Q: The target is dTDP-4-dehydrorhamnose 3,5-epimerase from Actinomycetes: MQARKLGIEGALAFTPPVYRDDRGLFTSPYQDAPFTGARGTSLFPVRDISHNLSARGVLRGIHYTTTPPGRAKYVYCPYGRVHDYLVDLRVGSPTFGRWEAAELGGDDCRALYIPVGVGHAFLSLEDDSMVVYVMSHGYVPENELAVSPLDPELGLPLPDGYDLAQSERDTAAPTLAEALAQGLLPAYDTCRKVEAELWQ

The starting nanobody is: QVKLQESGGGLVQPGESLTLSCAVSVRLFRNNLVGWYRQAPGKQREMVASIGGYGFTNYLDSVKGRFTVSRDNTKNTVKLQMNSLKPEDTAIYYCNADRWEDGRYQDYWGQGTQVTVSS

Here is the predicted structure of the unmutated complex.
């Protein structure tokens, strides 16, 4: 499994081998030894595993959670294809406001480790695209927040040729500047402390 | 295509100050991370200071409080103010900027400028 540091501090990408034959494929998007080698620790204790199924043109995000408690995530796309985005929303981070873009799914089973306080979005490139989330904290609706993926100051590289479909909440989400001014974004030092405490 | 040019290096006495400047050939965007690195003889290159597009900075512990990085996107320049210089700050200082290209952030480096603090 290949590991790569992303342009957002603490975020990682992992590309597992994919074994194919006439019956289909087998892959392991999470492997403990390569993950530990790249991050220095095993994955956080898992509290939830969730997935969605999205039609072509569905845009979800940019989602983050109130910190504390915060959520770290390990995400991959086992079926379909998405254009996935990470946005550093941690106020005080050396990479605050920086984004990373990657295609998930298709020919590989690349997975992303998403640090506490880093925002996540994706655009579904095909019908029936599935994104799986392995998460460090259970779902608490009032903790779920968003920043607009269409914020022109962020300049997320959204591909052309899609009729975008978003939830009402994501459509109404503030820009990064608005969220910062309103004190809605998590503090970097708090995110680092919470993330370190996940292993107790 | 992207070029970085450092200036402001030189020979100084301990306790003195220098300002390094880095001119970047292309417009700096908020997504570009810009940094100062240094390499002393026989040592690996190390990050000294970095500044993101929203102005948040990070510093090597040994220079905190003495060095200040700043960025001017209208002039496409990044400066490193180095105060209270010590002999251990002697190194070649490099400017680094990155840019999103072909699905990755690609690093661009200047040629470096020598800073020498006499012992």
């Amino acid at each position: 499994m290949q590991a790569r540091k992303l342009g957002i501090e603490g975020a990682l990408a992992f590309t597992p081998p994919v074994y194919r034959d006439d019956r289909g494929l087998f892959t392991s998007p999470y492997q403990d030894a390569p993950f530990t080698g790249a991050r220095g620790t095993s994955l956080f204790p898992v509290r939830d595993i969730s997935h969605n199924l999205s039609a072509r043109g569905v845009l979800r995000g940019i989602h983050y959670t109130t910190t504390p408690p915060g959520r770290a995530k390990y995400v991959y796309c086992p079926y379909g294809r998405v254009h996935d985005y990470l946005v550093d929303l941690r106020v005080g981070s050396p990479t605050f406001g920086r984004w990373e873009a990657a295609e998930l799914g298709g020919d590989d089973c690349r997975a992303l480790y998403i640090p506490v306080g880093v925002g996540h979005a994706f655009l579904s490139l095909e019908d029936d695209s599935m994104v799986v989330y392995v998460m460090s904290h259970g779902y608490v609706p009032e903790n779920e927040l968003a920043v607009s993926p269409l914020d022109p100051e962020l300049g997320l590289p959204l591909p052309d040729g899609y009729d975008l479909a978003q939830s009402e909440r994501d459509t109404a989400a503030p820009t990064l500047a608005e969220a910062l001014a309103q004190g809605l974004l998590p503090a970097y030092d708090t995110c680092r402390k919470v993330e370190a405490e996940l292993w107790q | 295509q992207v070029k970085l040019q450092e200036s402001g290096g030189g020979l100084v006495q301990p306790g003195e100050s220098l300002t390094l400047s880095c001119a970047v050939s292309v417009r700096l965007f908020r997504n570009n991370l810009v940094g100062w690195y240094r390499q002393a003889p026989g040592k690996q290159r190390e990050m000294v200071a970095s500044i993101g597009g929203y102005g948040f900075t990070n510093y090597l512990d040994s220079v905190k409080g003495r060095f200040t990085v700043s960025r001017d996107n209208t002039k496409n320049t990044v400066k490193l103010q180095m105060n209270s210089l010590k002999p251990e700050d002697t190194a070649i200082y490099y400017c680094n900027a990155d840019r999103w290209e072909d699905g990755r952030y690609q690093d661009y480096w200047g040629q470096g400028t020598q800073v020498t603090v006499s012992s």

A: Every structure here is predicted, and every binding outcome is computed from those structures rather than measured.

Q: With each chain numbered sequentially and the starting nanobody as the reference, what do L33H, W100F and Y105M do?

A: They bring a large predicted loss. In the reference, Leu33 in CDR1 rests against target Arg98. In CDR3, Trp100 covers target Trp99, Glu100 and Ala101, while Tyr105 meets target Gly7 and Arg98 and hydrogen-bonds to the Trp99 backbone. The variant cannot be placed reliably, so reduced aromatic coverage is only a possible cause.

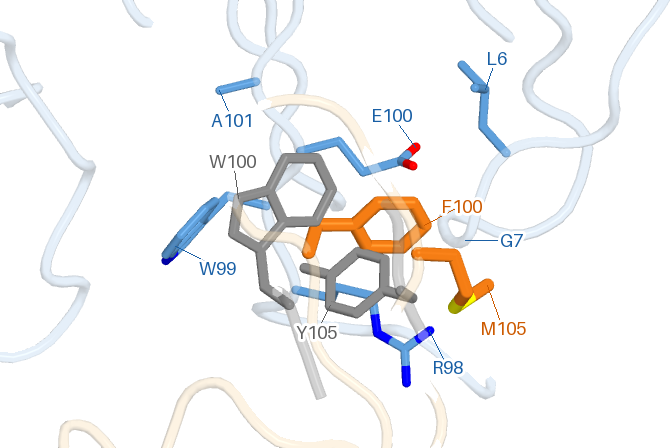
W100F and Y105M near target Gly7 and Arg98 to Ala101, with old side chains gray, new ones orange and target residues blue. Here and below, any dashes link polar atoms that lie close in one sampled model; the text goes by what most predictions agree on, which may be fewer bonds.

Q: What about D98E with G103W?

A: This step is also a large predicted loss. In CDR3, Asp98 forms a salt bridge with target Arg98, and Gly103 has no stable contact. Both mutations add bulk to the loop, but without a dependable model of the complex, neither can be singled out.

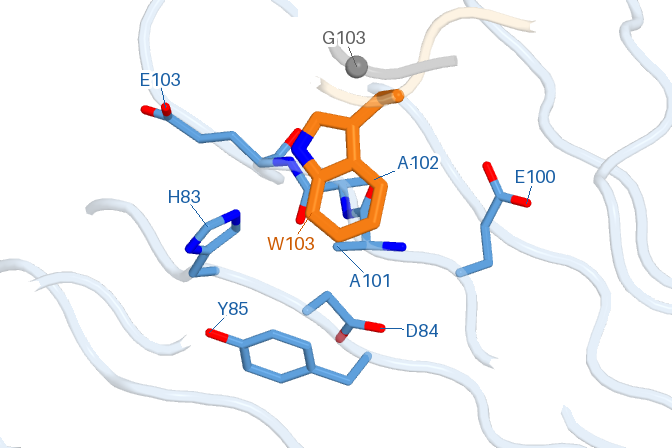
G103W overlaid on the reference pose, near target His83, Ala101 and Ala102.

Q: How do N32Y and Y105A fare?

A: Predicted binding falls steeply. Asn32 in CDR1 only grazes target Arg98, whereas binder Tyr105 lays its ring against that residue. Losing the ring may matter, though the variant's position is uncertain and the new tyrosine could also contribute.

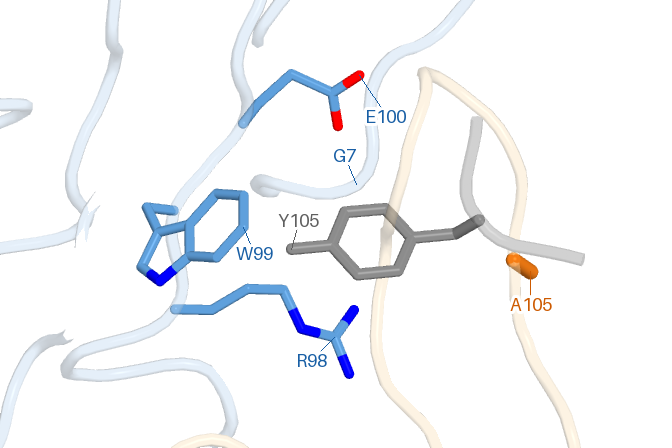
Y105A beside target Gly7, Arg98, Trp99 and Glu100.

Q: And R30H with L33D, both in CDR1?

A: The predicted loss is large. Binder Arg30 forms a salt bridge with target Glu153, which a shorter, mostly neutral histidine is unlikely to reproduce. Aspartate might seem a natural partner for target Arg98, but it gives up the nonpolar surface of binder Leu33. No clear binding mode emerges to test either idea.

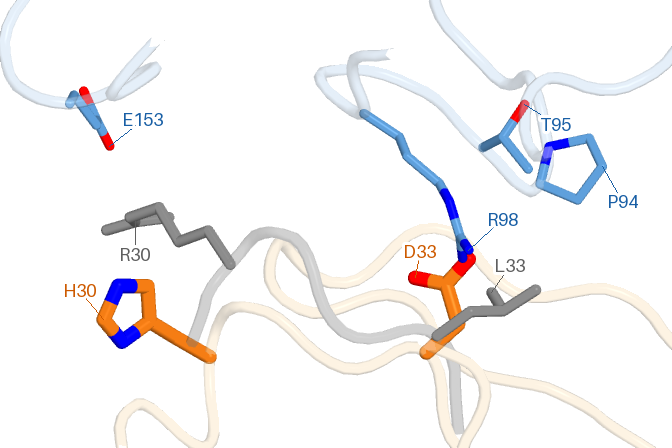
R30H and L33D superimposed on the reference pose, with target Arg98 and Glu153.

Q: What happens with W100L and Y105F?

A: Another large predicted loss follows, with no trustworthy placement. Leucine offers less surface than tryptophan to the target strand from Trp99 to Ala101, and phenylalanine lacks the hydroxyl for bonding to that strand's backbone. This step cannot separate the two effects.

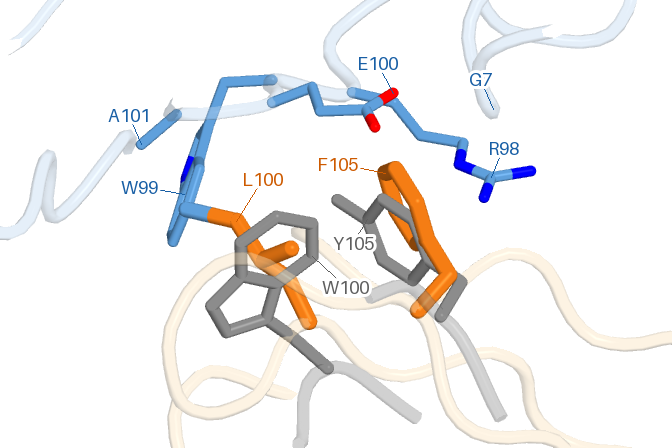
W100L and Y105F alongside target Gly7 and Arg98 to Ala101.

Q: In CDR2, what do Y54H and F56M give?

A: They give a large predicted loss. Binder His54 keeps the tyrosine's contacts with target Phe96, Gly97 and Leu176. Binder Met56 still reaches target Phe96 but loses Val91 and Gly92, which phenylalanine also touches. A flat ring probably covers this target loop better than a flexible chain, although the smaller, more polar histidine may cost something too.

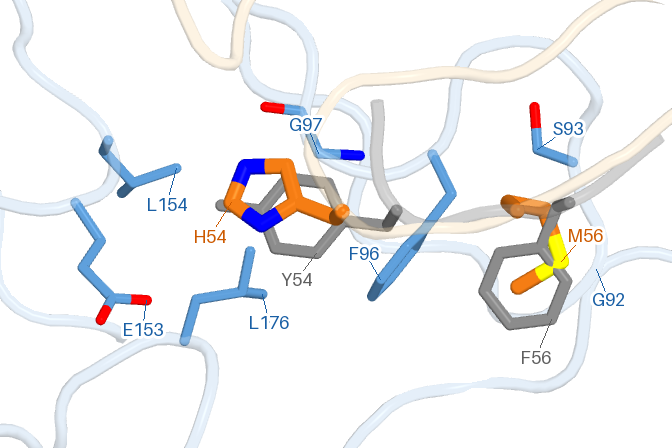
Y54H and F56M among target Gly92, Phe96, Gly97 and Leu176.

Q: How about F29G, N58Y and G103D?

A: Modelled binding drops sharply. Binder Asn58 in CDR2 loses its faint touch on target Pro94, and positions 29 and 103 have no lasting contact before or after. Binder Arg104 also parts from target Arg4, removing both packing and a pairing of like charges. These changes do not readily explain so large a loss.

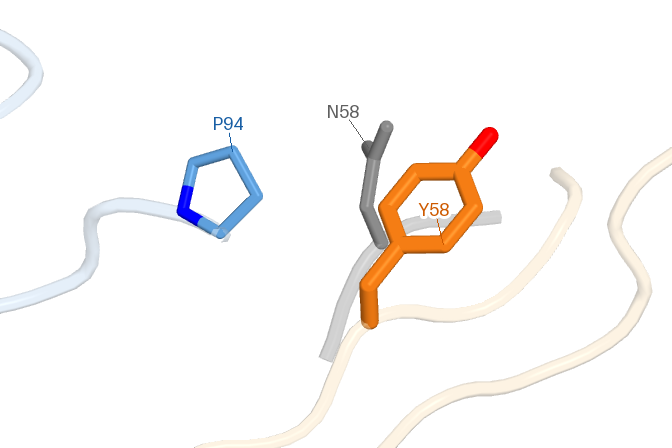
N58Y shown with target Pro94.

Q: What comes of R30K, L33Q and D98Y?

A: The result is a large predicted loss, and the complex is poorly defined. Lysine keeps the charge that pairs with target Glu153, but the other mutations replace both the nonpolar neighbor and the acidic partner of target Arg98. The missing acid is one plausible cause.

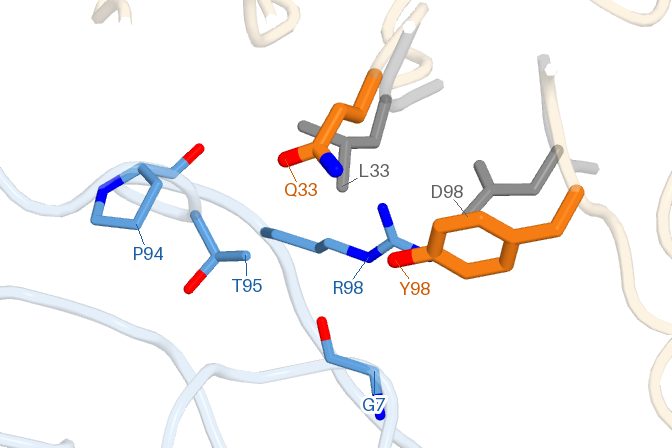
L33Q and D98Y laid over the reference pose, near target Pro94, Thr95 and Arg98.

Q: Suppose CDR3 takes D98Q, W100L and Y105L.

A: That too means a large predicted loss. Glutamine cannot form the salt bridge to target Arg98, and leucines replace the rings lying along target Arg98 to Ala101. Charge pairing and shape may both suffer, but the new contacts cannot be read reliably.

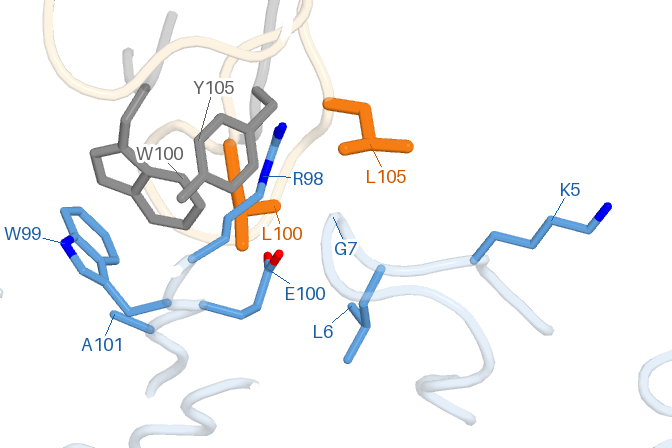
W100L and Y105L mapped onto the reference pose, beside target Gly7 and Arg98 to Ala101.

Q: What about R30Y, N31P and Y105P?

A: The prediction is a heavy loss, with no settled orientation. Binder Arg30 gives up the charge facing target Glu153, while prolines replace Asn31 and Tyr105, which both contact target Trp99. Proline restricts the backbone and lacks an amide hydrogen, so the loops may also change shape.

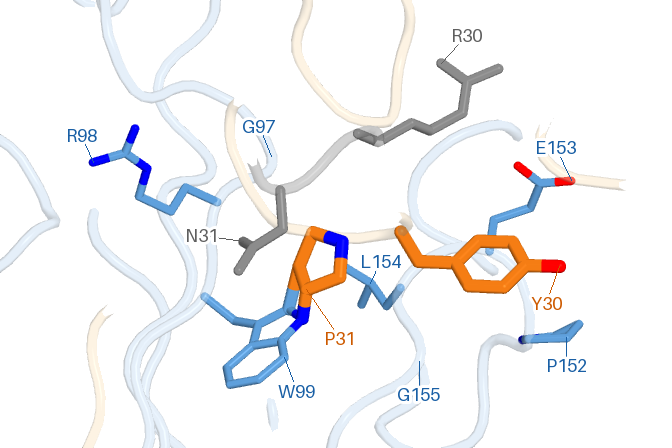
R30Y and N31P near target Arg98, Trp99 and Glu153.

Q: And Y54K with Y105H?

A: They produce a large predicted loss, so the starting nanobody remains the reference. Lysine puts a charge where binder Tyr54 meets the nonpolar target residues Phe96 and Leu176. Histidine offers a smaller, more polar ring to target Gly7 and Arg98. Either could be unfavorable, and the model is too uncertain to decide.

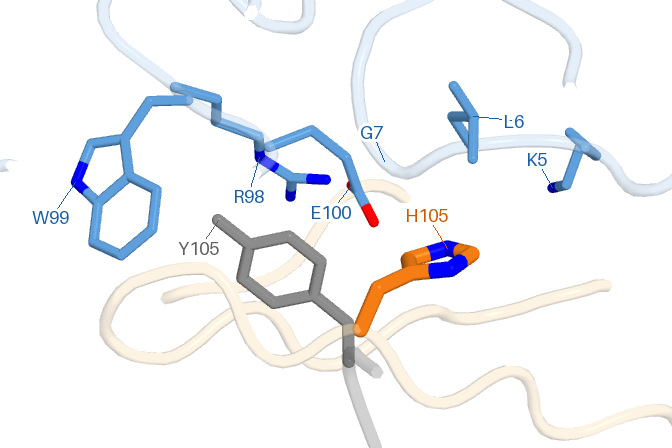
Y105H next to target Gly7, Arg98, Trp99 and Glu100.

Q: What does pairing G103W with Y105F do?

A: It yields a predicted gain and becomes the reference. Where glycine has no stable contact, binder Trp103 lies against target His83, Ala101 and Ala102, plausibly extending the interface across those strands. Binder Phe105 loses the hydrogen bond to target Trp99, keeps Gly7 and Arg98, and adds Glu100.

The hydroxyl is therefore dispensable here, which casts suspicion on W100L in its earlier pairing with Y105F. Both of this step's mutations also appear in losing combinations, so their company seems to matter.

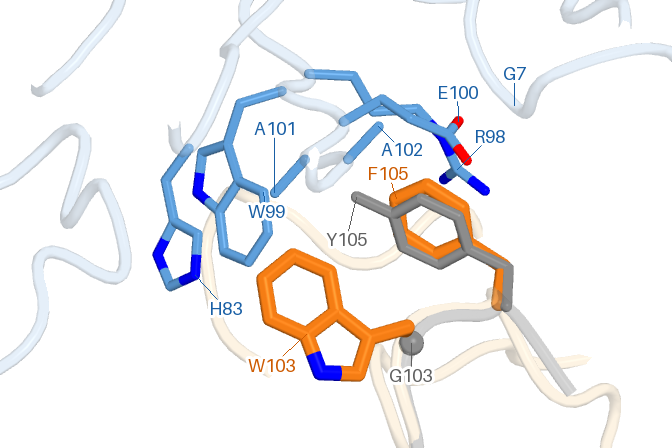
G103W and Y105F with target Gly7, His83 and Arg98 to Ala102.

Q: On that reference, how do F29T, N32D and D98E fare?

A: A further predicted gain results, and all three carry forward into the new reference. Binder Glu98 keeps the salt bridge to target Arg98 and adds packing and a backbone hydrogen bond with it. Binder Asp32, like the asparagine, only brushes that arginine, though its charge may help. Position 29 still has no persistent contact.

Glutamate's extra reach is a tempting explanation, but it is not isolated, and D98E with G103W alone is a large predicted loss. Any benefit seems to depend on the surrounding sequence.

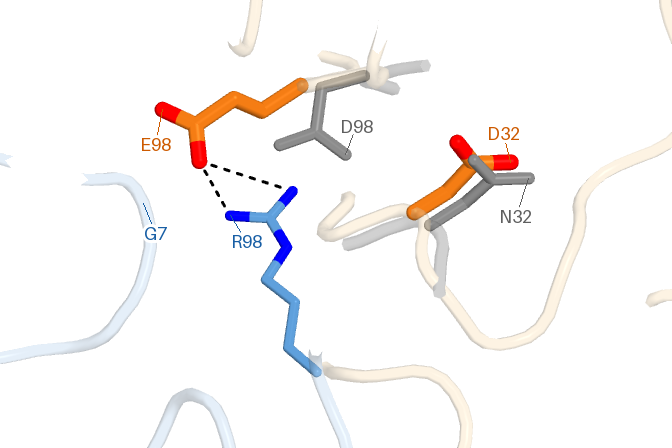
D98E and N32D near target Gly7 and Arg98.

Q: What follows from N31P, F56L and N58L?

A: A large predicted loss follows, leaving the reference unchanged. There, binder Asn31 touches target Trp99 and makes backbone-mediated hydrogen bonds with Arg98 and Trp99, which proline could disrupt. The leucines replace binder Phe56, against target Val91, Gly92 and Phe96, and binder Asn58, now resting on target Pro94. With no credible placement, the cause stays open.

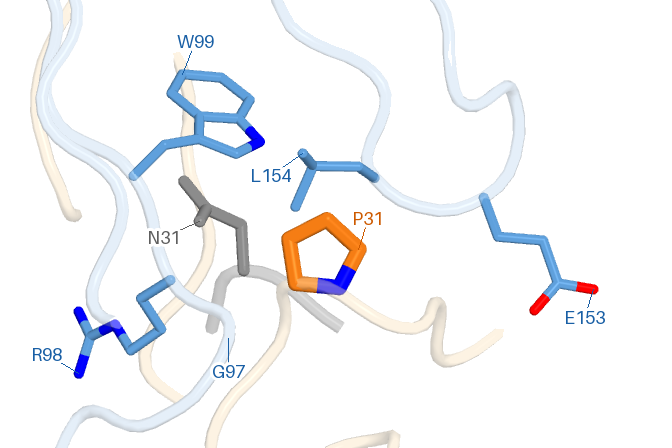
N31P beside target Gly97, Arg98 and Trp99.

Q: And N58E, E98R and F105Y?

A: Together they cause a large predicted loss and are not kept. The binder's new Arg98 sits near the target's Arg98, replacing a salt bridge, packing and a hydrogen bond with likely repulsion. Binder Glu58 only skims target Pro94. Binder Tyr105 regains its hydrogen bond to target Trp99, and binder Arg30 and Leu33 again touch target Glu153 and Arg98, respectively, without making up the difference. Charge reversal is the likeliest cause.

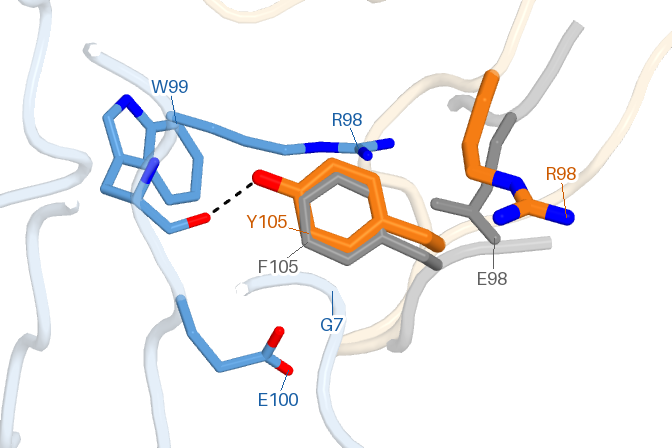
E98R and F105Y with target Gly7, Arg98, Trp99 and Glu100.

Q: Which design comes out best overall?

A: The one carrying F29T, N32D, D98E, G103W and Y105F, a large predicted gain over the start with a confidently modelled interface: QVKLQESGGGLVQPGESLTLSCAVSVRLTRNDLVGWYRQAPGKQREMVASIGGYGFTNYLDSVKGRFTVSRDNTKNTVKLQMNSLKPEDTAIYYCNAERWEDWRFQDYWGQGTQVTVSS

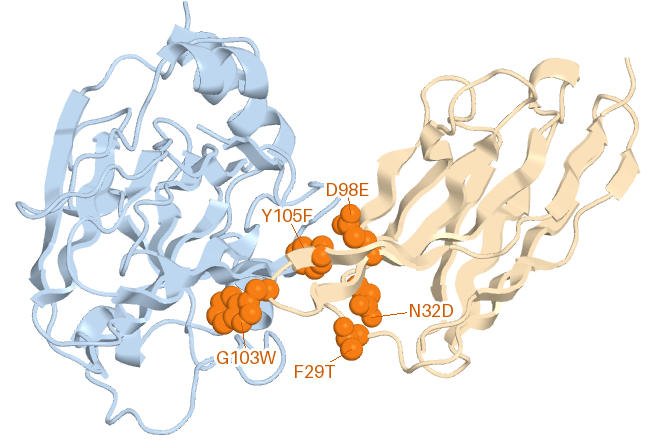
The whole final complex, with the target pale blue, the binder pale orange and side chains that differ from the start as orange spheres.

Q: What does this target want from a binder?

A: The predictions favor an acid at binder position 98, glutamate in the best design, to pair with target Arg98. Around it, they favor broad aromatic side chains in CDR3, with Trp100, Trp103 and Phe105 covering the target strand from Arg98 to Ala102, plus Gly7 and His83.

In CDR2, they favor the rings of Tyr54 and Phe56 around target Phe96, with Asn58 against target Pro94. In CDR1, Asn31 supplies hydrogen bonds to the target strand, while the initial contacts of Arg30 and Leu33 do not feature in the best design.

They disfavor combinations that remove or reverse the charge at binder position 98, replace the contacting rings with smaller or nonaromatic side chains, or put proline at 31 or 105. Because every step changes several residues, these preferences are inferences from combinations.